Student: The target is 3-hydroxyisobutyryl-CoA hydrolase, and the binder is a 90-residue minibinder.
Target sequence: MVINKMSPTSLKITLRQLMEGSSKTLQEVLTMEYRLSQGCMRGHDFHEGVRAVLIDKDQSPKWKPADLKEVTDEDLNNYFKSLGNNDLKF
Starting binder: ESAKEEFKREFGEKLAERFEREFVEELGEKAKEMLESLSFKEYARAYVIFLLIKKFGYEEVAKLAEAVYAEGLHSEFFLFMHRLRRYLRQ

Here is the predicted structure of the unmutated complex.
């Protein structure tokens, strides 16, 4: 099962993205995706995933946090919040 | 109506022309052929992915796509990167 290999943070992000995105326009979905992508590219788990899969190839990523219950709502909100002037522009 | 024309109508001619010009400057003429093959929604996502490439570099975005794909997660967001890689190899 592929879902068990996602970081806890990525799993909660993906679930919230799917839940919130179901009622959004294309522009709103793209705006959300841009915010999430920026957060992920700067985060520990993205770099650890690249290390485990592409660099060291040990398939044993060490996620931060490692447990779903350690991913706080505050952490998730930071991924979804506006980037101000750095948000996607149309 | 082509994806490019629909993108112009939805997001404006100025943005559409800048996107295509910068895409070719960064990724080459073969990558332009890929843009011409996309549906409107794929084209709109290509714009978002292109902004990520400009911000983080092609190699970093490609590494994310490889890591996601290797874990069996097939999102349209990262399928674009696999198609782009094929076009760039030619």
């Amino acid at each position: 099962m592929v879902i068990n290999k996602m970081s806890p943070t990525s799993l909660k992000i993906t679930l919230r993205q799917l839940m919130e995105g179901s009622s959004k326009t294309l522009q709103e979905v793209l705006t959300m995706e841009y915010r999430l992508s920026q957060g992920c590219m700067r985060g520990h788990d993205f770099h650890e995933g690249v290390r485990a899969v592409l660099i060291d190839k040990d398939q044993s990523p060490k996620w931060k946090p490692a447990d779903l219950k350690e991913v706080t709502d505050e952490d998730l909100n930071n991924y979804f919040k506006s980037l101000g002037n750095n948000d996607l522009k149309f | 109506e082509s994806a490019k024309e629909e993108f112009k109508r939805e997001f404006g001619e100025k943005l559409a022309e800048r996107f295509e010009r910068e895409f070719v400057e960064e990724l080459g003429e073969k990558a332009k052929e890929m843009l011409e093959s996309l549906s409107f929604k794929e084209y709109a996502r290509a714009y978002v992915i292109f902004l990520l490439i400009k911000k983080f570099g092609y190699e970093e975005v490609a590494k994310l796509a490889e890591a996601v794909y290797a874990e069996g997660l097939h999102s349209e967001f990262f399928l674009f990167m696999h198609r782009l890689r094929r076009y760039l190899r030619q």

Tutor: Every structure and every binding outcome we discuss is the output of a structure prediction model, not a laboratory measurement.

Student: The starting binder is our first baseline. Round one changes Arg45, in the binder's helix 4, to tryptophan. Can you tell me whether R45W improves or worsens binding to the target?

Tutor: It worsens it, by prediction, so the starting design remains the baseline. The substitution trades a long, positively charged side chain for a bulky aromatic one. The model finds no reliable placement for the binder before or after, so there are no contacts to explain the drop.

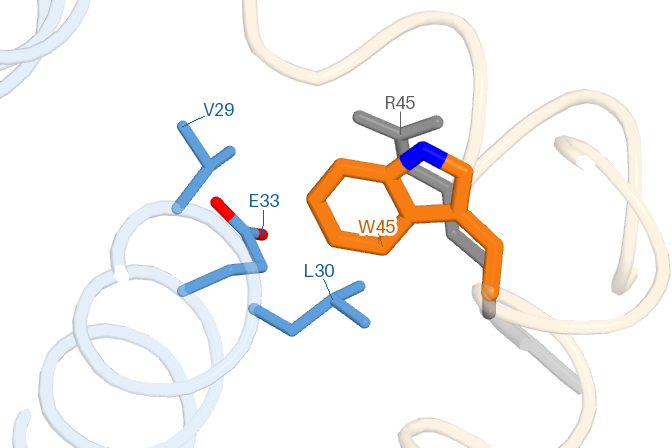
R45W in close-up, with the old side chain in gray, the new one in orange and the target's Val29, Leu30 and Glu33 in blue. Throughout, dashed lines are the polar contacts of just the one model drawn; the description keeps to bonds found in a majority of the models.

Student: Next is Leu73, in a loop of the binder. We are trying to decide which designs to keep, so may I ask whether the L73I variant should bind the target worse than the baseline?

Tutor: No, about the same, according to the prediction, and the baseline is unchanged. Leucine and isoleucine are both greasy and equal in size, differing only in where the side chain branches, which may be why little changes. With no dependable pose for either version, that is only a guess.

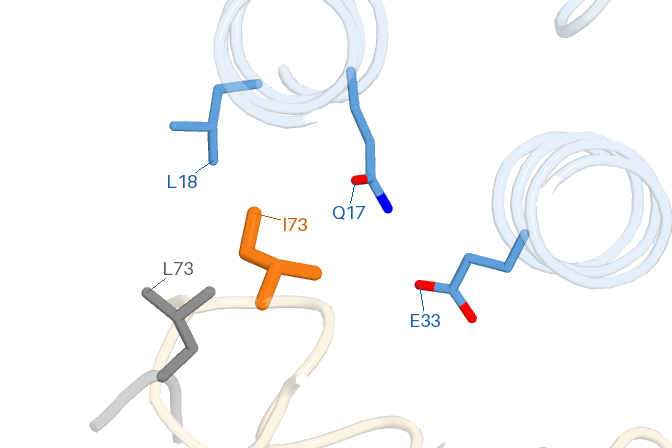
L73I in close-up, the old binder laid onto the new pose, with the target's Gln17, Leu18 and Glu33.

Student: Now Phe11, in helix 1, becomes arginine. Does predicted binding rise after F11R?

Tutor: No, it falls, and the substitution is dropped. A flat, oily ring gives way to a long, charged chain, so the chemistry at this position is reversed. That would hurt if Phe11 sits against a greasy part of the target, but neither version has a trustworthy pose to show whether it does.

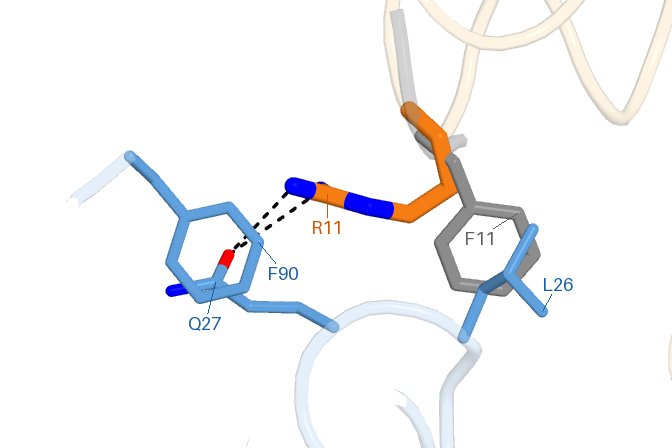
F11R in close-up, the old binder laid onto the new pose, with the target's Leu26, Gln27 and Phe90.

Student: This round makes two substitutions at once: K41T in helix 4 and K63F in helix 5. Is the pair likely to make the binder stickier toward the target?

Tutor: No, the prediction is for a less sticky binder, and the baseline stands. Both substitutions remove a positive charge; one leaves a small polar side chain, the other a large aromatic one. Since they came together, the loss can't be assigned to either, and there is still no reliable pose to consult.

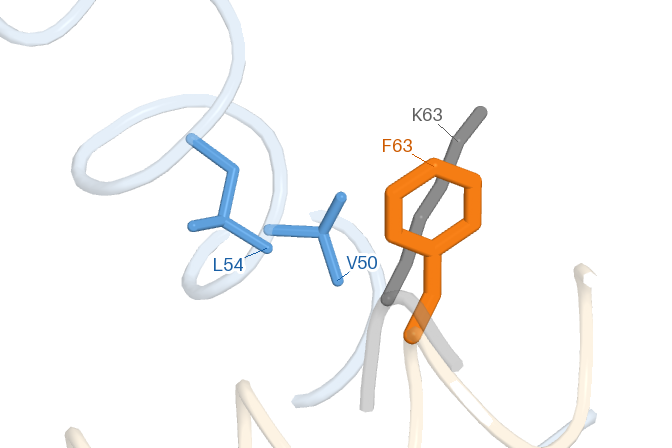
K63F in close-up, with the target's Val50 and Leu54.

Student: Then Leu52, in helix 4, is cut back to alanine. Would one anticipate the L52A variant to bind the target less well than the baseline?

Tutor: Yes, weaker binding is predicted, so leucine stays. Alanine is still nonpolar but much smaller, so the likely cost is lost greasy surface. The model places neither version securely, so the contacts can't confirm it.

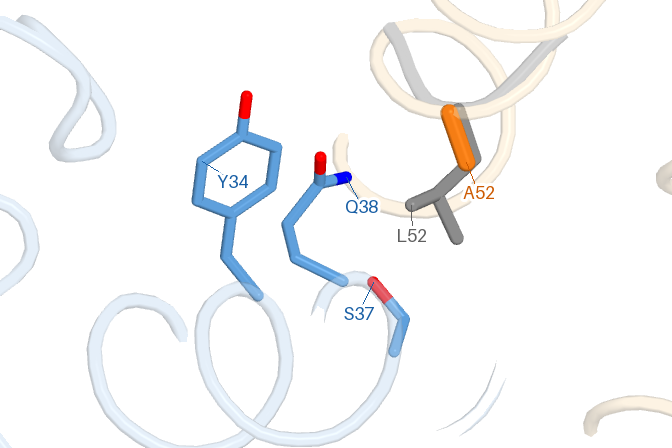
L52A in close-up, with the target's Tyr34, Ser37 and Gln38.

Student: Another pair: L64G in helix 5, which removes a whole side chain, and R85M in helix 6, which swaps a charge for a flexible, nonpolar chain. Can you tell me whether L64G with R85M improves or worsens binding?

Tutor: It improves it, and by a large margin in the prediction. The double variant becomes the new baseline, and for the first time the binder has a pose worth reading. The two new residues hardly account for the gain, though: Gly64 only grazes the target's Phe46, and Met85 has no lasting contact with the target. Nothing here tells us which substitution helps.

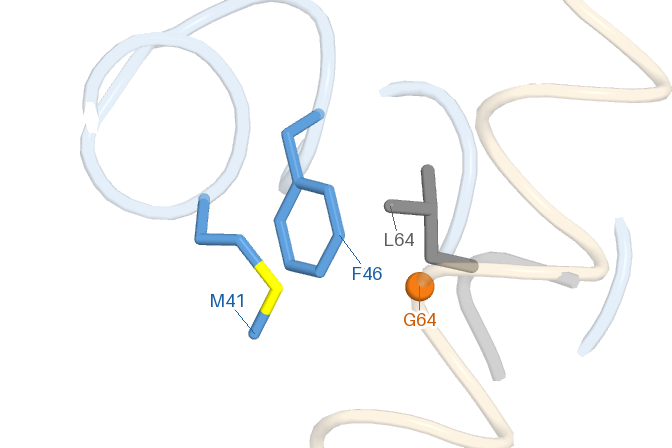
L64G in close-up, with the target's Met41 and Phe46.

Student: With that pair carried forward, we turn to Glu71, in helix 5. May I ask whether the E71M variant should bind the target worse than the baseline?

Tutor: No, it should bind far better, by prediction, and E71M joins the baseline. Glu71 bonds to the target's Ser7 backbone to backbone, hydrogen-bonds to Ser10 and lies against Trp63, but its negative charge is also close to the target's Asp45. Met71 keeps the link to Ser7, reaches Ser10 through its own backbone, and packs against Asp45, Phe46 and Trp63. The likely reason is that a charge clash disappears while greasy contact grows. Elsewhere, the binder's Phe11 now meets the target's Leu30.

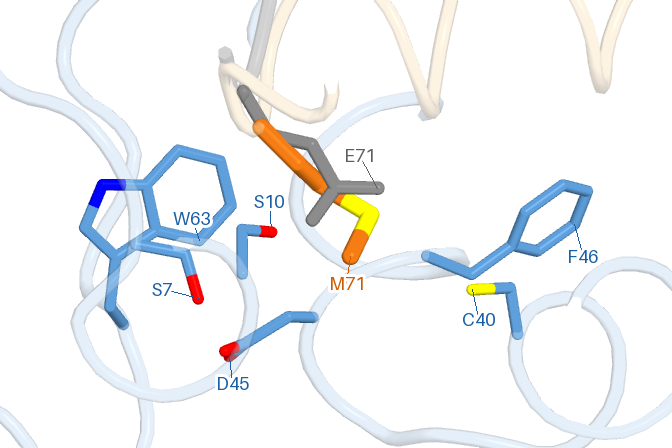
E71M in close-up, with the target's Ser7, Ser10, Cys40, Asp45, Phe46 and Trp63.

Student: Two more together: L15M in helix 2 and F78L in helix 6. Does predicted binding rise after L15M and F78L?

Tutor: No, it falls, and neither is kept. Leu15 packs against the target's Phe90, while Met15 only brushes it. Phe78 covers the target's Leu36 and Ser37, while the smaller Leu78 holds no steady contact. Leu51 and Leu73 of the binder pick up Tyr34 and Met6, but Phe11 loses Leu30, Ala67 loses Phe46, and Met71 loses its backbone bond to Ser7. The losses probably outweigh the gains, though the share owed to each substitution is unknown.

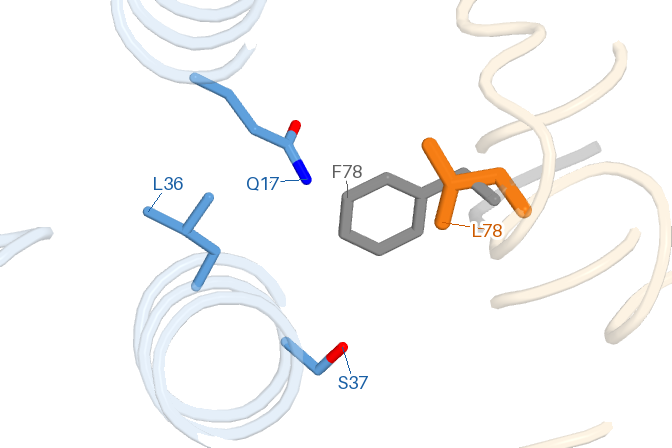
F78L in close-up, with the target's Gln17, Leu36 and Ser37.

Student: Back to the baseline with Gly64, Met85 and Met71. Tyr47, in helix 4, becomes lysine. Is Y47K likely to make the binder stickier toward the target?

Tutor: No, predicted stickiness is about unchanged, so the baseline keeps its tyrosine. Tyr47's side chain hydrogen-bonds to the backbone of the target's Lys89. Lys47 gives that up but lays its carbon chain against Phe90. Phe11 also loses its contact with Leu30. One interaction roughly replacing another may explain the level result.

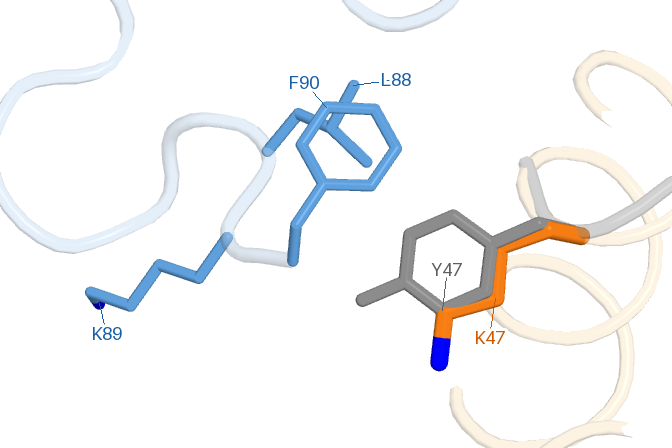
Y47K in close-up, with the target's Leu88, Lys89 and Phe90.

Student: A very small change next: Ala70, in helix 5, loses its methyl group. Would one anticipate the A70G variant to bind the target less well than the baseline?

Tutor: Yes, weaker binding is predicted, and alanine stays. Ala70 makes only light contact with the target's Ile3, Val53 and Trp63; Gly70 keeps just the touch on Ile3. The lost nonpolar surface is small, but it fits the direction of the result.

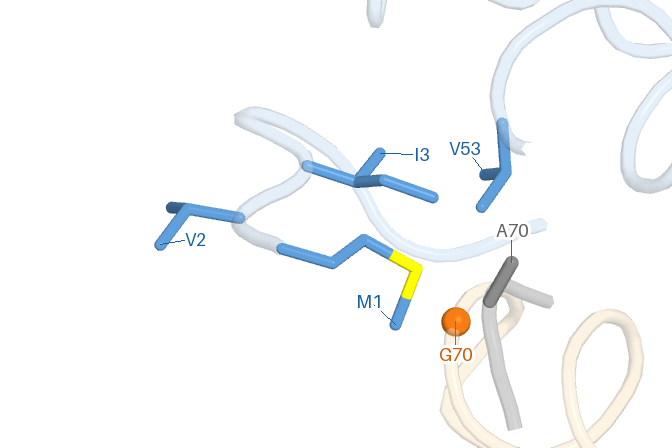
A70G in close-up, with the target's Met1, Val2, Ile3 and Val53.

Student: We return to position 71, where the baseline now has methionine, and try a short polar side chain. Can you tell me whether M71N improves or worsens binding?

Tutor: It worsens it, and the predicted drop is large, so Met71 stays. Asn71's side chain bonds to the backbone of the target's Asp45 and still packs against Trp63. Gone are the backbone bonds to Ser7 and Ser10 and the packing on Asp45 and Phe46. One new polar bond seems a poor trade for those losses.

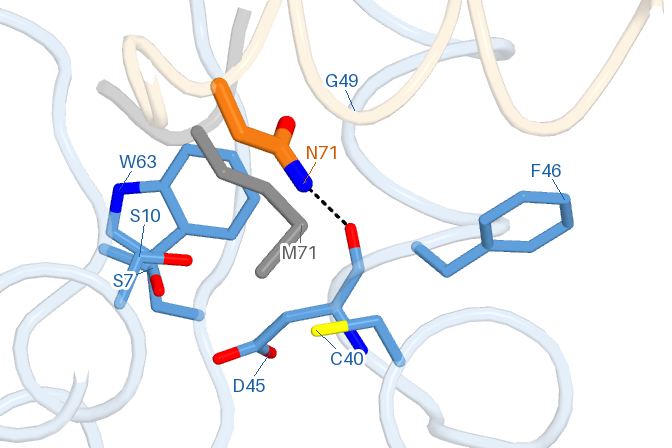
M71N in close-up, with the target's Ser7, Ser10, Cys40, Asp45, Phe46, Gly49 and Trp63.

Student: Now Glu60, in helix 5, swaps its charge for a compact nonpolar group. May I ask whether the E60V variant should bind the target worse than the baseline?

Tutor: No, about the same in the prediction, and the baseline does not move. Glu60 has only faint contact with the target's Met41 and Phe46, and Val60 has none that lasts. Phe11 again loses Leu30. With so little contact at position 60 to begin with, there was probably little to lose.

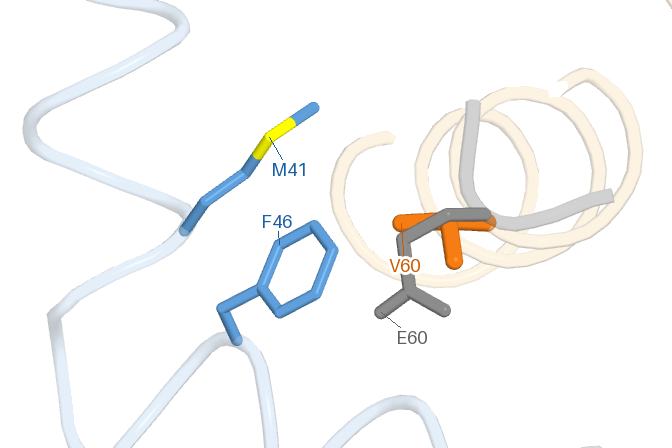
E60V in close-up, with the target's Met41 and Phe46.

Student: Ser75 sits in a loop, and asparagine is also polar but larger. Does predicted binding rise after S75N?

Tutor: No, it falls, and serine is retained. The contacts don't say why: Ser75 hydrogen-bonds to the target's Gln17, and so does Asn75. The extra bulk might be awkward there, but nothing in the listed contacts shows it.

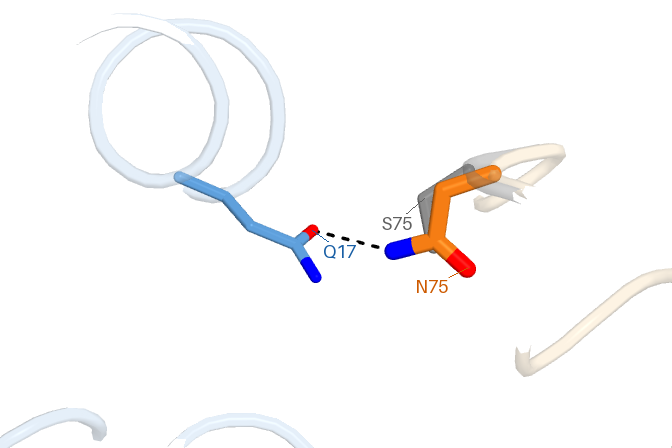
S75N in close-up, with the target's Gln17.

Student: Leu52 comes up again, this time growing instead of shrinking. Is L52Y likely to make the binder stickier toward the target?

Tutor: No, it is predicted to be far less sticky, and leucine stays. This is a useful warning, because Tyr52 looks better at its own position. Leu52 packs on the target's Tyr34 and Ser37; Tyr52 keeps both, adds Met41, and hydrogen-bonds to Ser37, Gln38 and the backbone of Tyr34. Its neighbors pay, however: Tyr47 loses its bond to Lys89, Val48 its packing on Tyr34, and Lys55 its packing on Gln38. The larger side chain probably disturbs the surrounding fit.

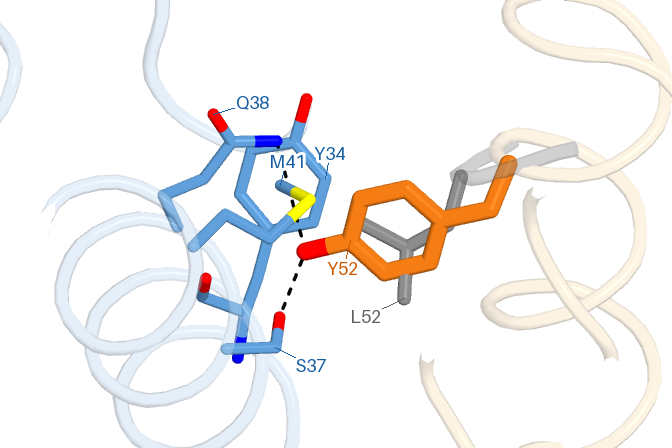
L52Y in close-up, with the target's Tyr34, Ser37, Gln38 and Met41.

Student: Another pair, at two positions we have visited: K63I in helix 5 and L73F in the loop. Would one anticipate this variant to bind the target less well than the baseline?

Tutor: Yes, weaker binding is predicted, and both are set aside. Locally, each new residue touches more. Lys63 packs on the target's Leu54, and Ile63 adds Val50; Leu73 packs on Ser10 and Ile13, and Phe73 adds Cys40. The one listed loss is Glu66's packing on Leu54, which hardly seems enough to explain the result. Nor can we tell which substitution is responsible.

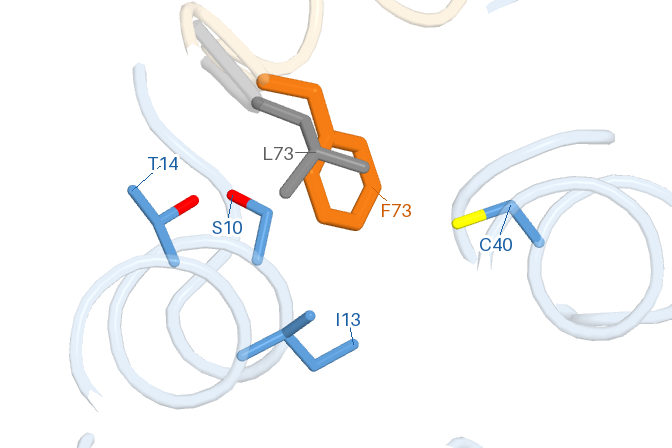
L73F in close-up, with the target's Ser10, Ile13, Thr14 and Cys40.

Student: The baseline still has glycine at position 64, in helix 5. Can you tell me whether G64L improves or worsens binding?

Tutor: It improves it, with a large predicted gain, and G64L enters the baseline. Gly64 barely reaches the target's Phe46, while Leu64 packs on Ser37, Met41 and Phe46. Nearby, Leu52 gains Gln38, Lys63 gains Phe46 and Val68 gains Cys40. Val48's packing on Leu88, Lys55's on Gln38 and Met71's on Phe46 are lost. The likely benefit is a greasy side chain filling space that glycine left empty.

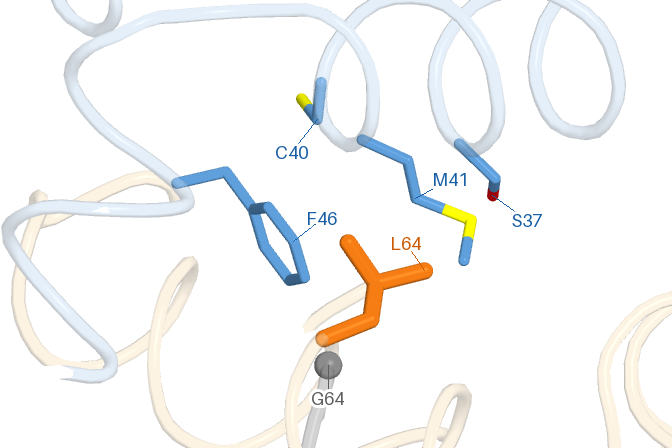
G64L in close-up, with the target's Ser37, Cys40, Met41 and Phe46.

Student: That was the last round. Which design comes out on top?

Tutor: The one just made, predicted to bind far better than the starting design.
Final binder: ESAKEEFKREFGEKLAERFEREFVEELGEKAKEMLESLSFKEYARAYVIFLLIKKFGYEEVAKLAEAVYAMGLHSEFFLFMHRLMRYLRQ
Because G64L restores the original leucine, it differs from the start only by E71M and R85M. E71M was tested alone and helped. R85M was never tested alone, so its part remains open.

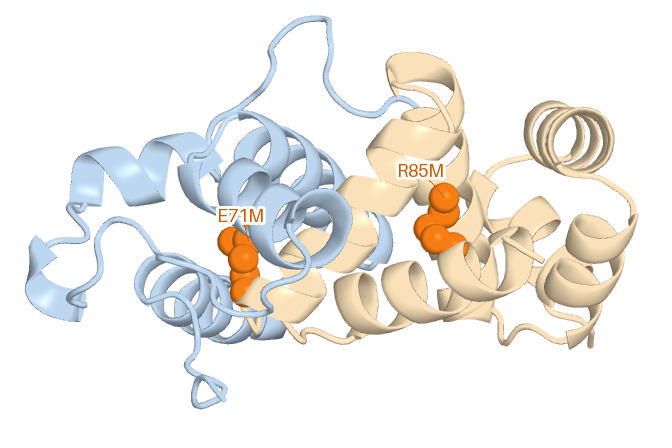
The whole final complex, with the target in pale blue, the binder in pale orange, and the side chains that differ from the start as orange spheres.

Student: So what does this target want from a binder?

Tutor: The predictions favor a greasy face along helices 4 and 5. Leu64 should be a full-sized nonpolar residue over the target's Ser37, Met41 and Phe46. Leu52 should stay leucine, since both alanine and tyrosine score as losses. Position 71 wants an uncharged, nonpolar chain such as methionine beside Asp45 and Trp63; glutamate and asparagine both do worse. Ala70 is best left alone.

At the edges, Phe11 packs on the target's Gln27 and Phe90, and arginine there is unfavorable. Phe78 covers Leu36 and Ser37, and Leu15 meets Phe90; shrinking the first while changing the second costs binding, with the blame unassigned.

Polar contacts matter where they have a partner. Arg45 forms a salt bridge with the target's Glu33, which fits the loss with tryptophan, and Ser75 bonds to Gln17 and is better not enlarged. Lys63 is best kept for now, though both of its replacements were tested alongside other substitutions. Positions 47 and 60 look tolerant.

Above all, avoid negative charge near Asp45, and don't judge a substitution by its own new contacts alone: L52Y gained several and still fared far worse in the prediction.